# Designing a nanobody against the ALOX15 PLAT domain

The target is the PLAT domain of rabbit polyunsaturated fatty acid lipoxygenase ALOX15.

Target sequence: GVYRVCVSTGASIYAGSKNKVELWLVGQHGEVELGSCLRPTRNKEEEFKVNVSKYLGSLLFVRLRKKHFLKEDAWFCNWISVQALGAAEDKYWFPCYRWVVGDGVQSLPVGTGC

Starting nanobody, numbered sequentially rather than by an antibody scheme: DVQLVESGGGLVQPGGSLRLSCAASGRTSSLITMGWFRQAPGKEREFIGAISWRRDSIYYALSEYGRFTISRDNSKNTLYLQMNSLRPEDTAVYYCAARGGRPSFYAEDYDYWGQGTLVTVSS

Predicted structure:
């Protein structure tokens, strides 16, 4: 299926990051690695589409990992949204609203408002 | 080493379609990801989409490329780019790229590149 992914970065002066962000979509029936898909820009909503051959079912959470090669550059992530495109057009909301620091994997569970 | 050869470019009218091919040869067993980029005159190289050889994952493509579809033929180590509803602004040199790591939207992460194939869209 095809998903529209939108990532919102905070508005403060330092909220963006020059570090690349890796994403995973995790559903009822499995997960998919999207790879390095974003260098978050301050005060922007950035989107892209992905076609995933594996059927994931309903999305449960998003995993993210901010990678730095030489220099840590913290990122304030507001939220990530994911919309399944097609007949059902399910839309999922993954609130974050915190500084993403370091290079560890973090999970954002699907939020309320379904 | 790995060699990538693009083919299928040419002149097409607006609204038309083209299918580009990228054949990979050489030491291809270390490749995990192949993708397509394009470069219009006077612009930087732009990511179109990528696909993974080792999993069933298929990756696209910034949202503006909904008219384009990437596919592969595992038996031939060949990557395809199907382009539909072509517009004059799609005129560019289209490049195939490959790497041994996870998918990436960024050209600097790809180790192997083809020579490119020119696509011209004009009436």
């Amino acid at each position: 299926g095809v998903y529209r992914v939108c990532v919102s970065t905070g508005a403060s002066i330092y909220a963006g990051s020059k570090n690349k962000v890796e994403l995973w979509l995790v559903g009822q029936h499995g997960e998919v690695e999207l790879g390095s898909c974003l260098r978050p820009t301050r005060n922007k909503e950035e989107e892209f589409k992905v076609n995933v051959s594996k059927y994931l079912g309903s999305l449960l959470f998003v995993r993210l990992r901010k990678k730095h090669f030489l220099k840590e550059d913290a990122w304030f992530c507001n939220w990530i949204s994911v919309q399944a495109l097609g007949a059902a057009e399910d839309k999922y909301w993954f609130p974050c609203y915190r500084w993403v620091v370091g290079d560890g994997v973090q999970s954002l569970p699907v939020g309320t408002g379904c | 080493d790995v060699q990538l050869v693009e083919s299928g470019g040419g002149l097409v009218q607006p609204g038309g379609s083209l299918r580009l091919s990228c054949a990979a040869s050489g030491r291809t067993s270390s490749l995990i990801t192949m993708g397509w980029f394009r470069q219009a005159p006077g612009k930087e190289r732009e990511f179109i989409g990528a696909i993974s050889w080792r999993r069933d994952s298929i990756y696209y493509a910034l949202s503006e490329y909904g008219r384009f579809t990437i596919s592969r033929d595992n038996s031939k180590n060949t990557l395809y780019l199907q382009m539909n509803s072509l517009r004059p602004e799609d005129t560019a040199v289209y490049y195939c790229a490959a790497r041994g790591g996870r998918p990436s939207f960024y050209a600097e992460d790809y180790d192997y590149w083809g020579q490119g194939t020119l696509v011209t869209v004009s009436s």

All structures and binding effects described here are computed predictions, not measurements.

## The CDR3 loop and its CDR1 and CDR2 neighbours

In the starting binder, our first reference, Asp109 of CDR3 forms a salt bridge with target Lys20. What happens if we change aspartate 109 to tyrosine?

Predicted binding is greatly reduced. The mutant cannot be placed reliably on the target, so it offers no contacts to inspect. Losing the negative charge beside the lysine is a plausible cause, as is the added bulk of the ring.

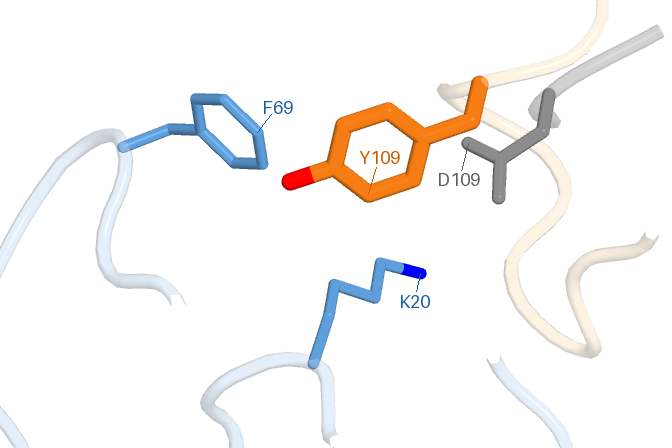
Aspartate 109 to tyrosine near target Lys20 and Phe69, with the old side chain gray, the new one orange and target residues blue. Here and below, any dashes link polar atoms that lie close in one sampled model; only those that persist from model to model count as bonds in the text.

Binder Asp56 in CDR2 and Pro103 in CDR3 use their backbones to hydrogen-bond with target Ser53 and Ser36, respectively. What follows from changing aspartate 56 to asparagine and proline 103 to valine?

The pair is predicted to be harmless but brings no gain, so the reference stands. Val103 keeps the backbone bond, while Asn56 has no stable contact. Binder Ile58 and Tyr60 gain contacts as Tyr106 loses some, and these changes may offset each other.

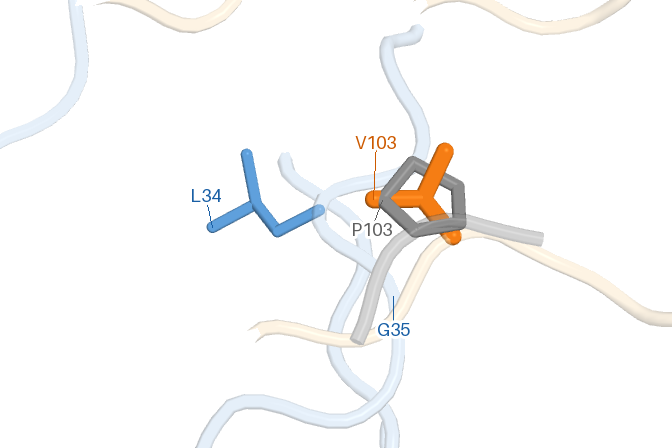
Proline 103 to valine, with target Leu34 and Gly35.

Binder Thr33, in CDR1, has no lasting contact with the target. Does changing threonine 33 to valine matter?

Predicted binding is slightly improved, and this mutant becomes the reference. Val33 makes no lasting contact either, so the interface does not explain the gain. Exchanging a hydroxyl for a methyl group might suit the nanobody's own packing.

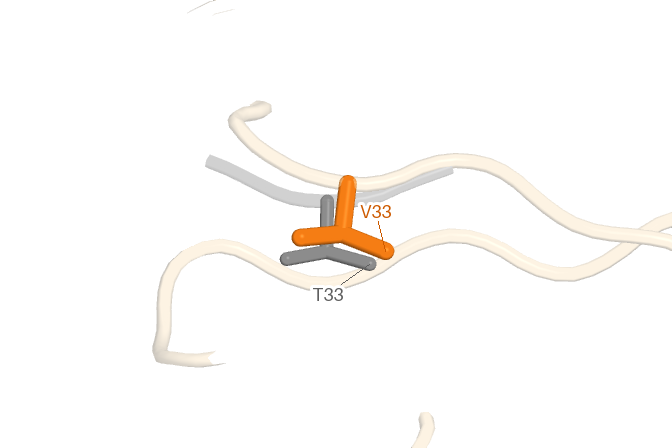
Threonine 33 to valine, with no target residue near enough to draw.

Binder Ser57, in CDR2, only grazes target Val32, Asn51, Val52 and Ser53. What does an extra methyl group do when we change serine 57 to threonine?

Predicted binding is essentially unchanged, and the replacement is not kept. The backbone of Thr57 bonds to target Ser53, while binder Asp56 gives up its own bond there and forms a salt bridge with target Lys54. The loop seems mainly to redistribute its contacts.

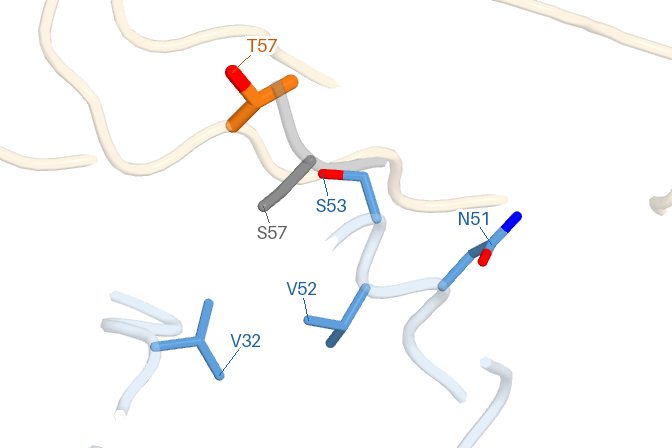
Serine 57 to threonine, with target Val32, Asn51, Val52 and Ser53.

## Around target Glu22 and Glu33

Binder Arg102, in CDR3, forms salt bridges with target Glu22 and Glu33 but also lies near the positive target Arg65. How does changing arginine 102 to histidine fare?

It is predicted to be neutral, so the reference keeps arginine. His102 hydrogen-bonds to target Glu22 and Ser36 and rests against Glu22, Glu33 and Gly35. A mostly uncharged histidine probably sheds both attraction and repulsion, with little net effect.

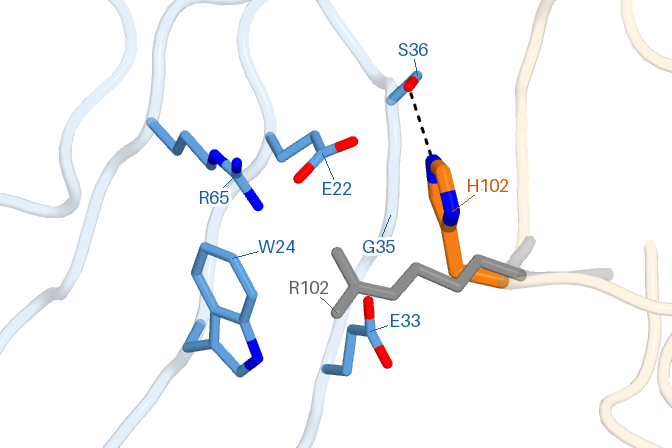
Arginine 102 to histidine, with target Glu22, Trp24, Glu33, Gly35, Ser36 and Arg65.

Suppose we change isoleucine 58 to leucine, arginine 102 to lysine, phenylalanine 105 to methionine and aspartate 109 to glutamate. In the reference, Arg102 and Asp109 make their salt bridges, and Ile58 pairs backbones with target Asn51. Phe105 pairs backbones with target Ser36 and leans on Cys37 and Phe48. What do these replacements do together?

Predicted binding is reduced, and none is kept. Leu58 meets target Leu34, Val50 and Val52, and Glu109 still pairs with target Lys20. Lys102 bridges only to target Glu33, while Met105 keeps its backbone bond but trades target Phe48 for Leu38. Lost aromatic packing may contribute, although no single replacement can be blamed.

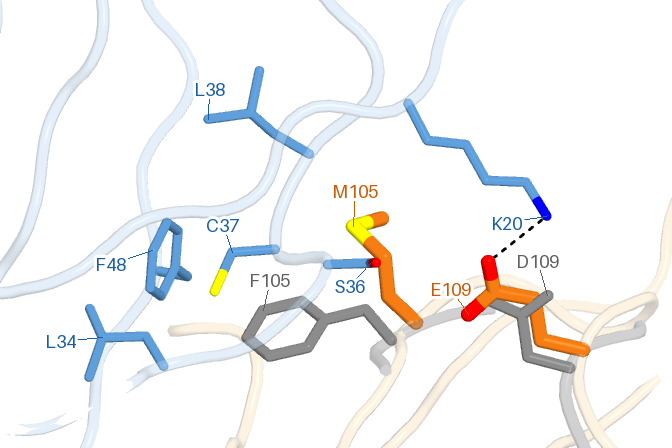
Phenylalanine 105 to methionine and aspartate 109 to glutamate, with target Lys20, Leu34, Ser36, Cys37, Leu38 and Phe48.

## CDR2 and the target stretch around Ser53

Binder Ile32 in CDR1 and Ala107 in CDR3 lack stable target contacts, whereas Ser57 and Ile58 lie along target Asn51 to Ser53. What if we change isoleucine 32 to arginine, serine 57 to threonine, isoleucine 58 to glutamate and alanine 107 to glutamate?

The combination is predicted to be helpful, and all four replacements enter the reference. Arg32 and Glu107 find no stable partner, and Thr57 touches target Lys54. Glu58 now pairs backbones with target Ser53, while binder Tyr60 takes over the pairing with target Asn51. This realignment may fit the target better, but the credit belongs to the group.

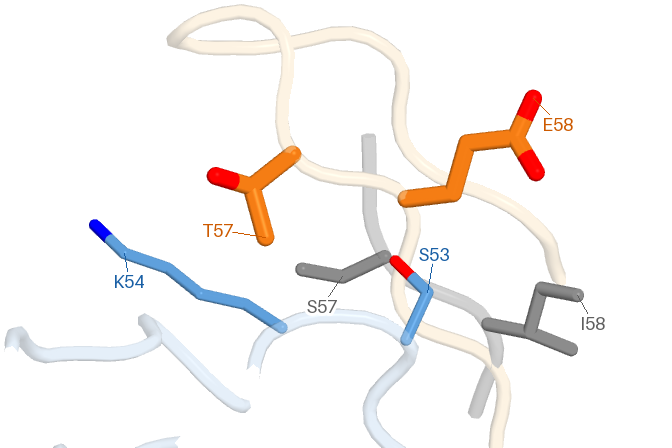
Isoleucine 58 to glutamate and serine 57 to threonine near target Ser53 and Lys54, with the old binder laid onto the new pose.

Binder Ser52, also in CDR2, does not consistently reach the target. What comes of changing serine 52 to asparagine?

Predicted binding stays about the same, and the reference does not change. The longer side chain just brushes target Glu33, and binder Glu58 moves its backbone pairing from target Ser53 to Asn51. Apparently the new arrangement is worth about as much as the old.

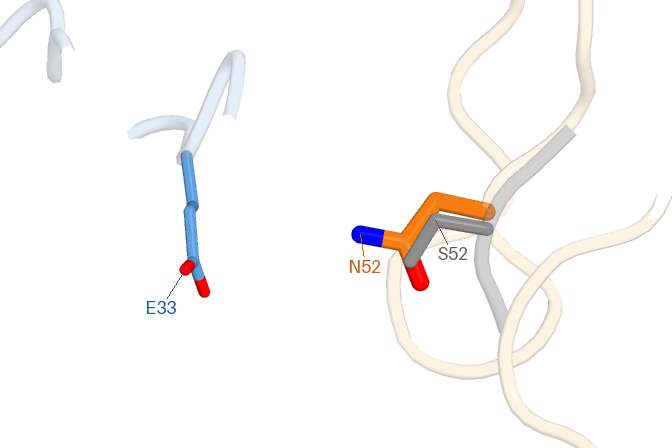
Serine 52 to asparagine, with target Glu33.

Nearby, binder Arg54 makes only glancing contact with target Glu33. How does the binder respond to changing arginine 54 to asparagine?

This replacement is predicted to be harmful and is dropped. Asn54 has no persistent contact, the binder shifts, and its Tyr59 loses a hydrogen bond to the backbone of target Leu34. The previous mutant lost that bond without penalty, so the contacts explain little. Arginine may offer a longer-range attraction to the glutamate.

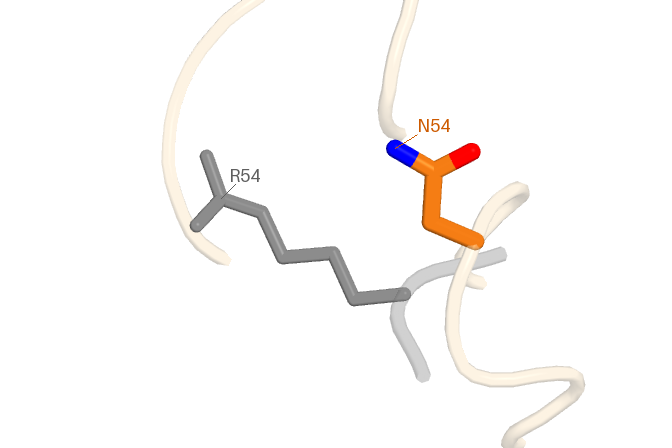
Arginine 54 to asparagine, with the old binder laid onto the new pose and no target residue close enough to draw.

## CDR3 along target Leu34 to Arg39

Binder Tyr106 lies against target Lys20 and Ser36 through Arg39, hydrogen-bonding to the backbones of Leu38 and Arg39. Binder Arg102 still bridges the two target glutamates near Arg65. What happens on changing arginine 102 to serine and tyrosine 106 to phenylalanine?

Predicted binding is improved, making this mutant the reference. Ser102 scarcely reaches target Glu33, and Phe106 keeps the ring contacts without the hydrogen bonds. Removing a long, charged side chain near target Arg65 could help, as could sparing a hydroxyl the cost of leaving water. This mutant alone cannot separate the two.

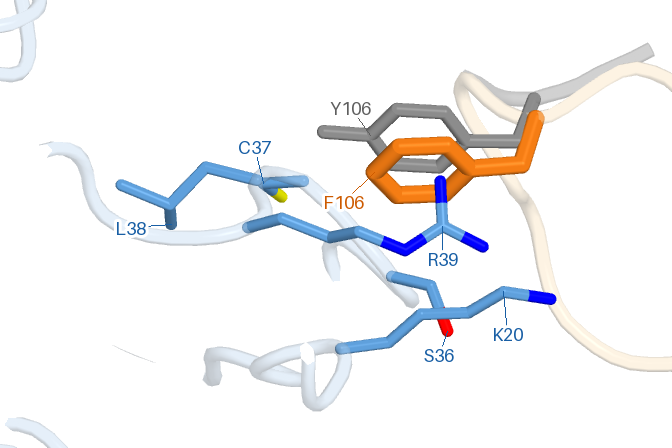
Tyrosine 106 to phenylalanine, with target Lys20 and Ser36 through Arg39.

Now we change arginine 32 to isoleucine, serine 52 to asparagine, glycine 100 to arginine and phenylalanine 106 to tyrosine. Of the outgoing residues, only Phe106 holds steadily to the target, at Lys20 and Ser36 through Arg39. Where does this leave the design?

The set is predicted to be harmful, so the reference stays. Tyr106 regains its hydrogen bonds, and the other three still lack stable contacts. The binder shifts, bringing its Arg55 near the like-charged target Lys54 and losing contacts with target Leu34 and Val50. Replacing a flexible glycine may distort CDR3, but that cause is not isolated.

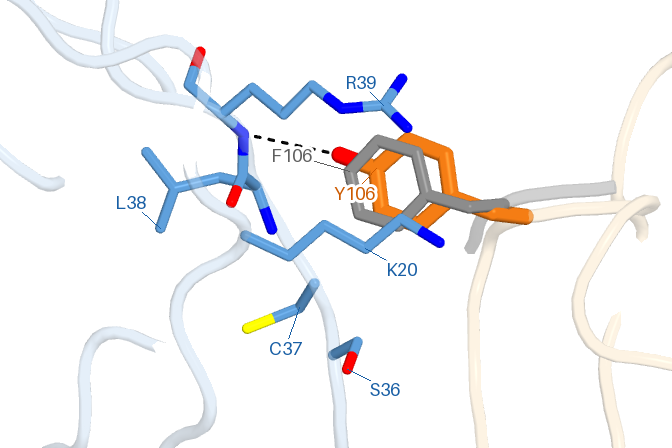
Phenylalanine 106 to tyrosine in the combined mutant, with target Lys20 and Ser36 through Arg39.

In the current reference, Arg54 has no stable target contact, while Phe106 covers the same patch as before. What about changing arginine 54 to glutamate and phenylalanine 106 to serine?

Predicted binding is reduced, and both are discarded. Ser106 hydrogen-bonds to target Arg39 but loses the ring's broad contact, and binder Pro103 and Phe105 lose packing too. Serine is probably too small to cover this surface. However, replacing Arg54 was already predicted to be harmful once, so its charge reversal may share the blame.

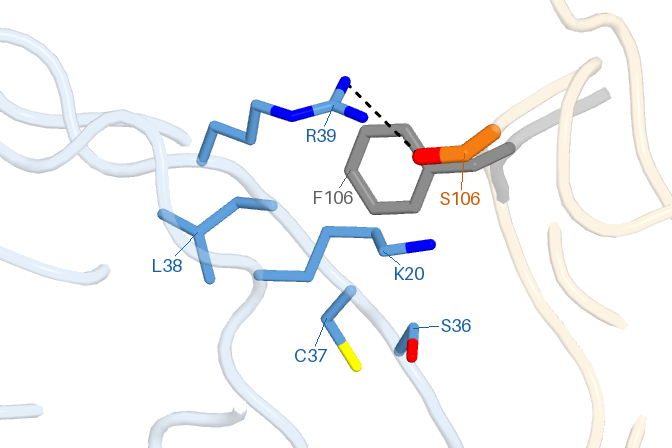
Phenylalanine 106 to serine, with target Lys20 and Ser36 through Arg39.

What if we change only phenylalanine 106 to tyrosine, adding a hydroxyl to the ring that covers target Lys20 and Ser36 through Arg39?

On its own, this is predicted to be harmless, and the reference keeps phenylalanine. The hydrogen bonds to the backbones of target Leu38 and Arg39 return without evident benefit, suggesting that the ring matters more than the hydroxyl. The result also points to Ser102 as the likelier source of the earlier paired gain.

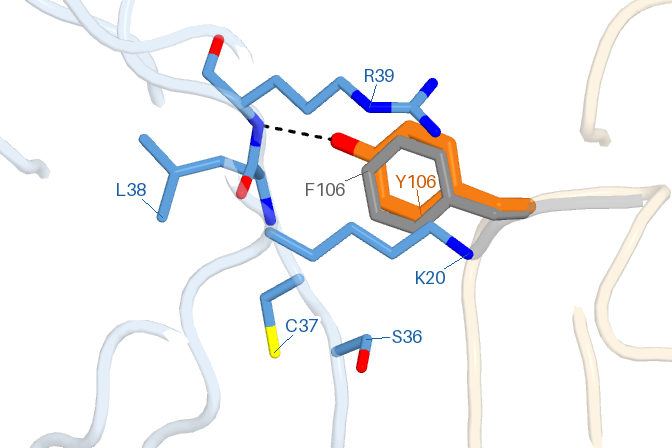
Phenylalanine 106 to tyrosine alone, with target Lys20 and Ser36 through Arg39.

Binder Pro103 now nestles against target Leu34 and Gly35 and pairs backbones with Ser36. What does changing proline 103 to valine do here?

Predicted binding is reduced, and proline stays. Val103 keeps the backbone bond but loses the packing. The binder also shifts, and its Tyr59 leaves target Val50. Valine was tolerated earlier alongside Asn56, when proline had no such packing to lose, so proline's value probably depends on its surroundings.

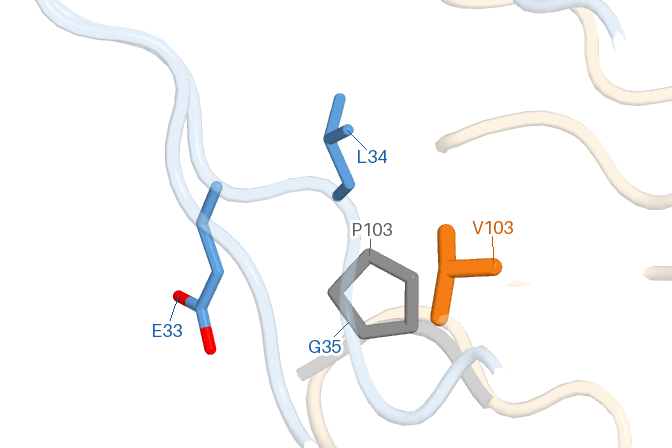
Proline 103 to valine, with target Glu33, Leu34 and Gly35.

## The whole interface

The best design is the last reference, which carries Arg32, Val33, Thr57, Glu58, Ser102, Phe106 and Glu107. Its predicted binding is greatly improved over the start, with moderate confidence in the modelled interface.

Final sequence: DVQLVESGGGLVQPGGSLRLSCAASGRTSSLRVMGWFRQAPGKEREFIGAISWRRDTEYYALSEYGRFTISRDNSKNTLYLQMNSLRPEDTAVYYCAARGGSPSFFEEDYDYWGQGTLVTVSS

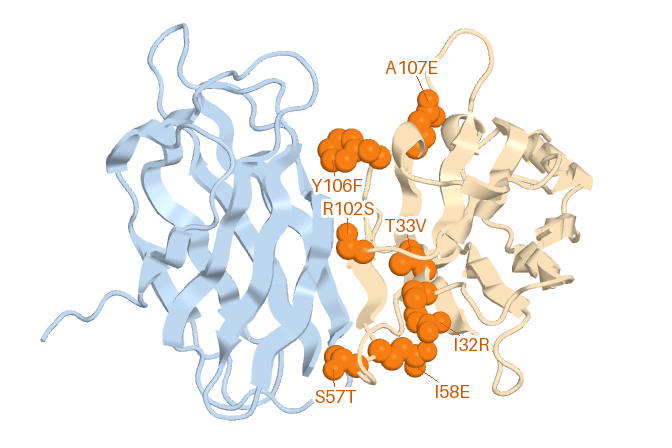
The final complex, with the target pale blue, the binder pale orange and side chains that differ from the start as orange spheres.

So what does this target want? The predictions favor a CDR3 that pairs backbones with target Ser36 through binder positions 103 and 105. Around those bonds they favor proline at 103 against target Leu34 and Gly35, and either phenylalanine or tyrosine at 106. Phenylalanine at 105 supplies contact with target Cys37 and Phe48, though it was never varied alone. Acidic binder residues complete this patch, with Glu108 pairing with target Lys20 and Arg39, and Asp109 with Lys20.

In and beside CDR2, binder Thr57 meets target Val32, Tyr59 meets target Leu34 and Val50, and Tyr60 meets target Asn51. The predictions also lean toward a small serine at binder position 102 and, slightly, valine at 33.

They disfavor tyrosine at 109, asparagine at 54 and, in the final setting, valine at 103, and they cast doubt on giving up the rings at 105 and 106. An extra hydrogen bond or salt bridge does not by itself promise better predicted binding.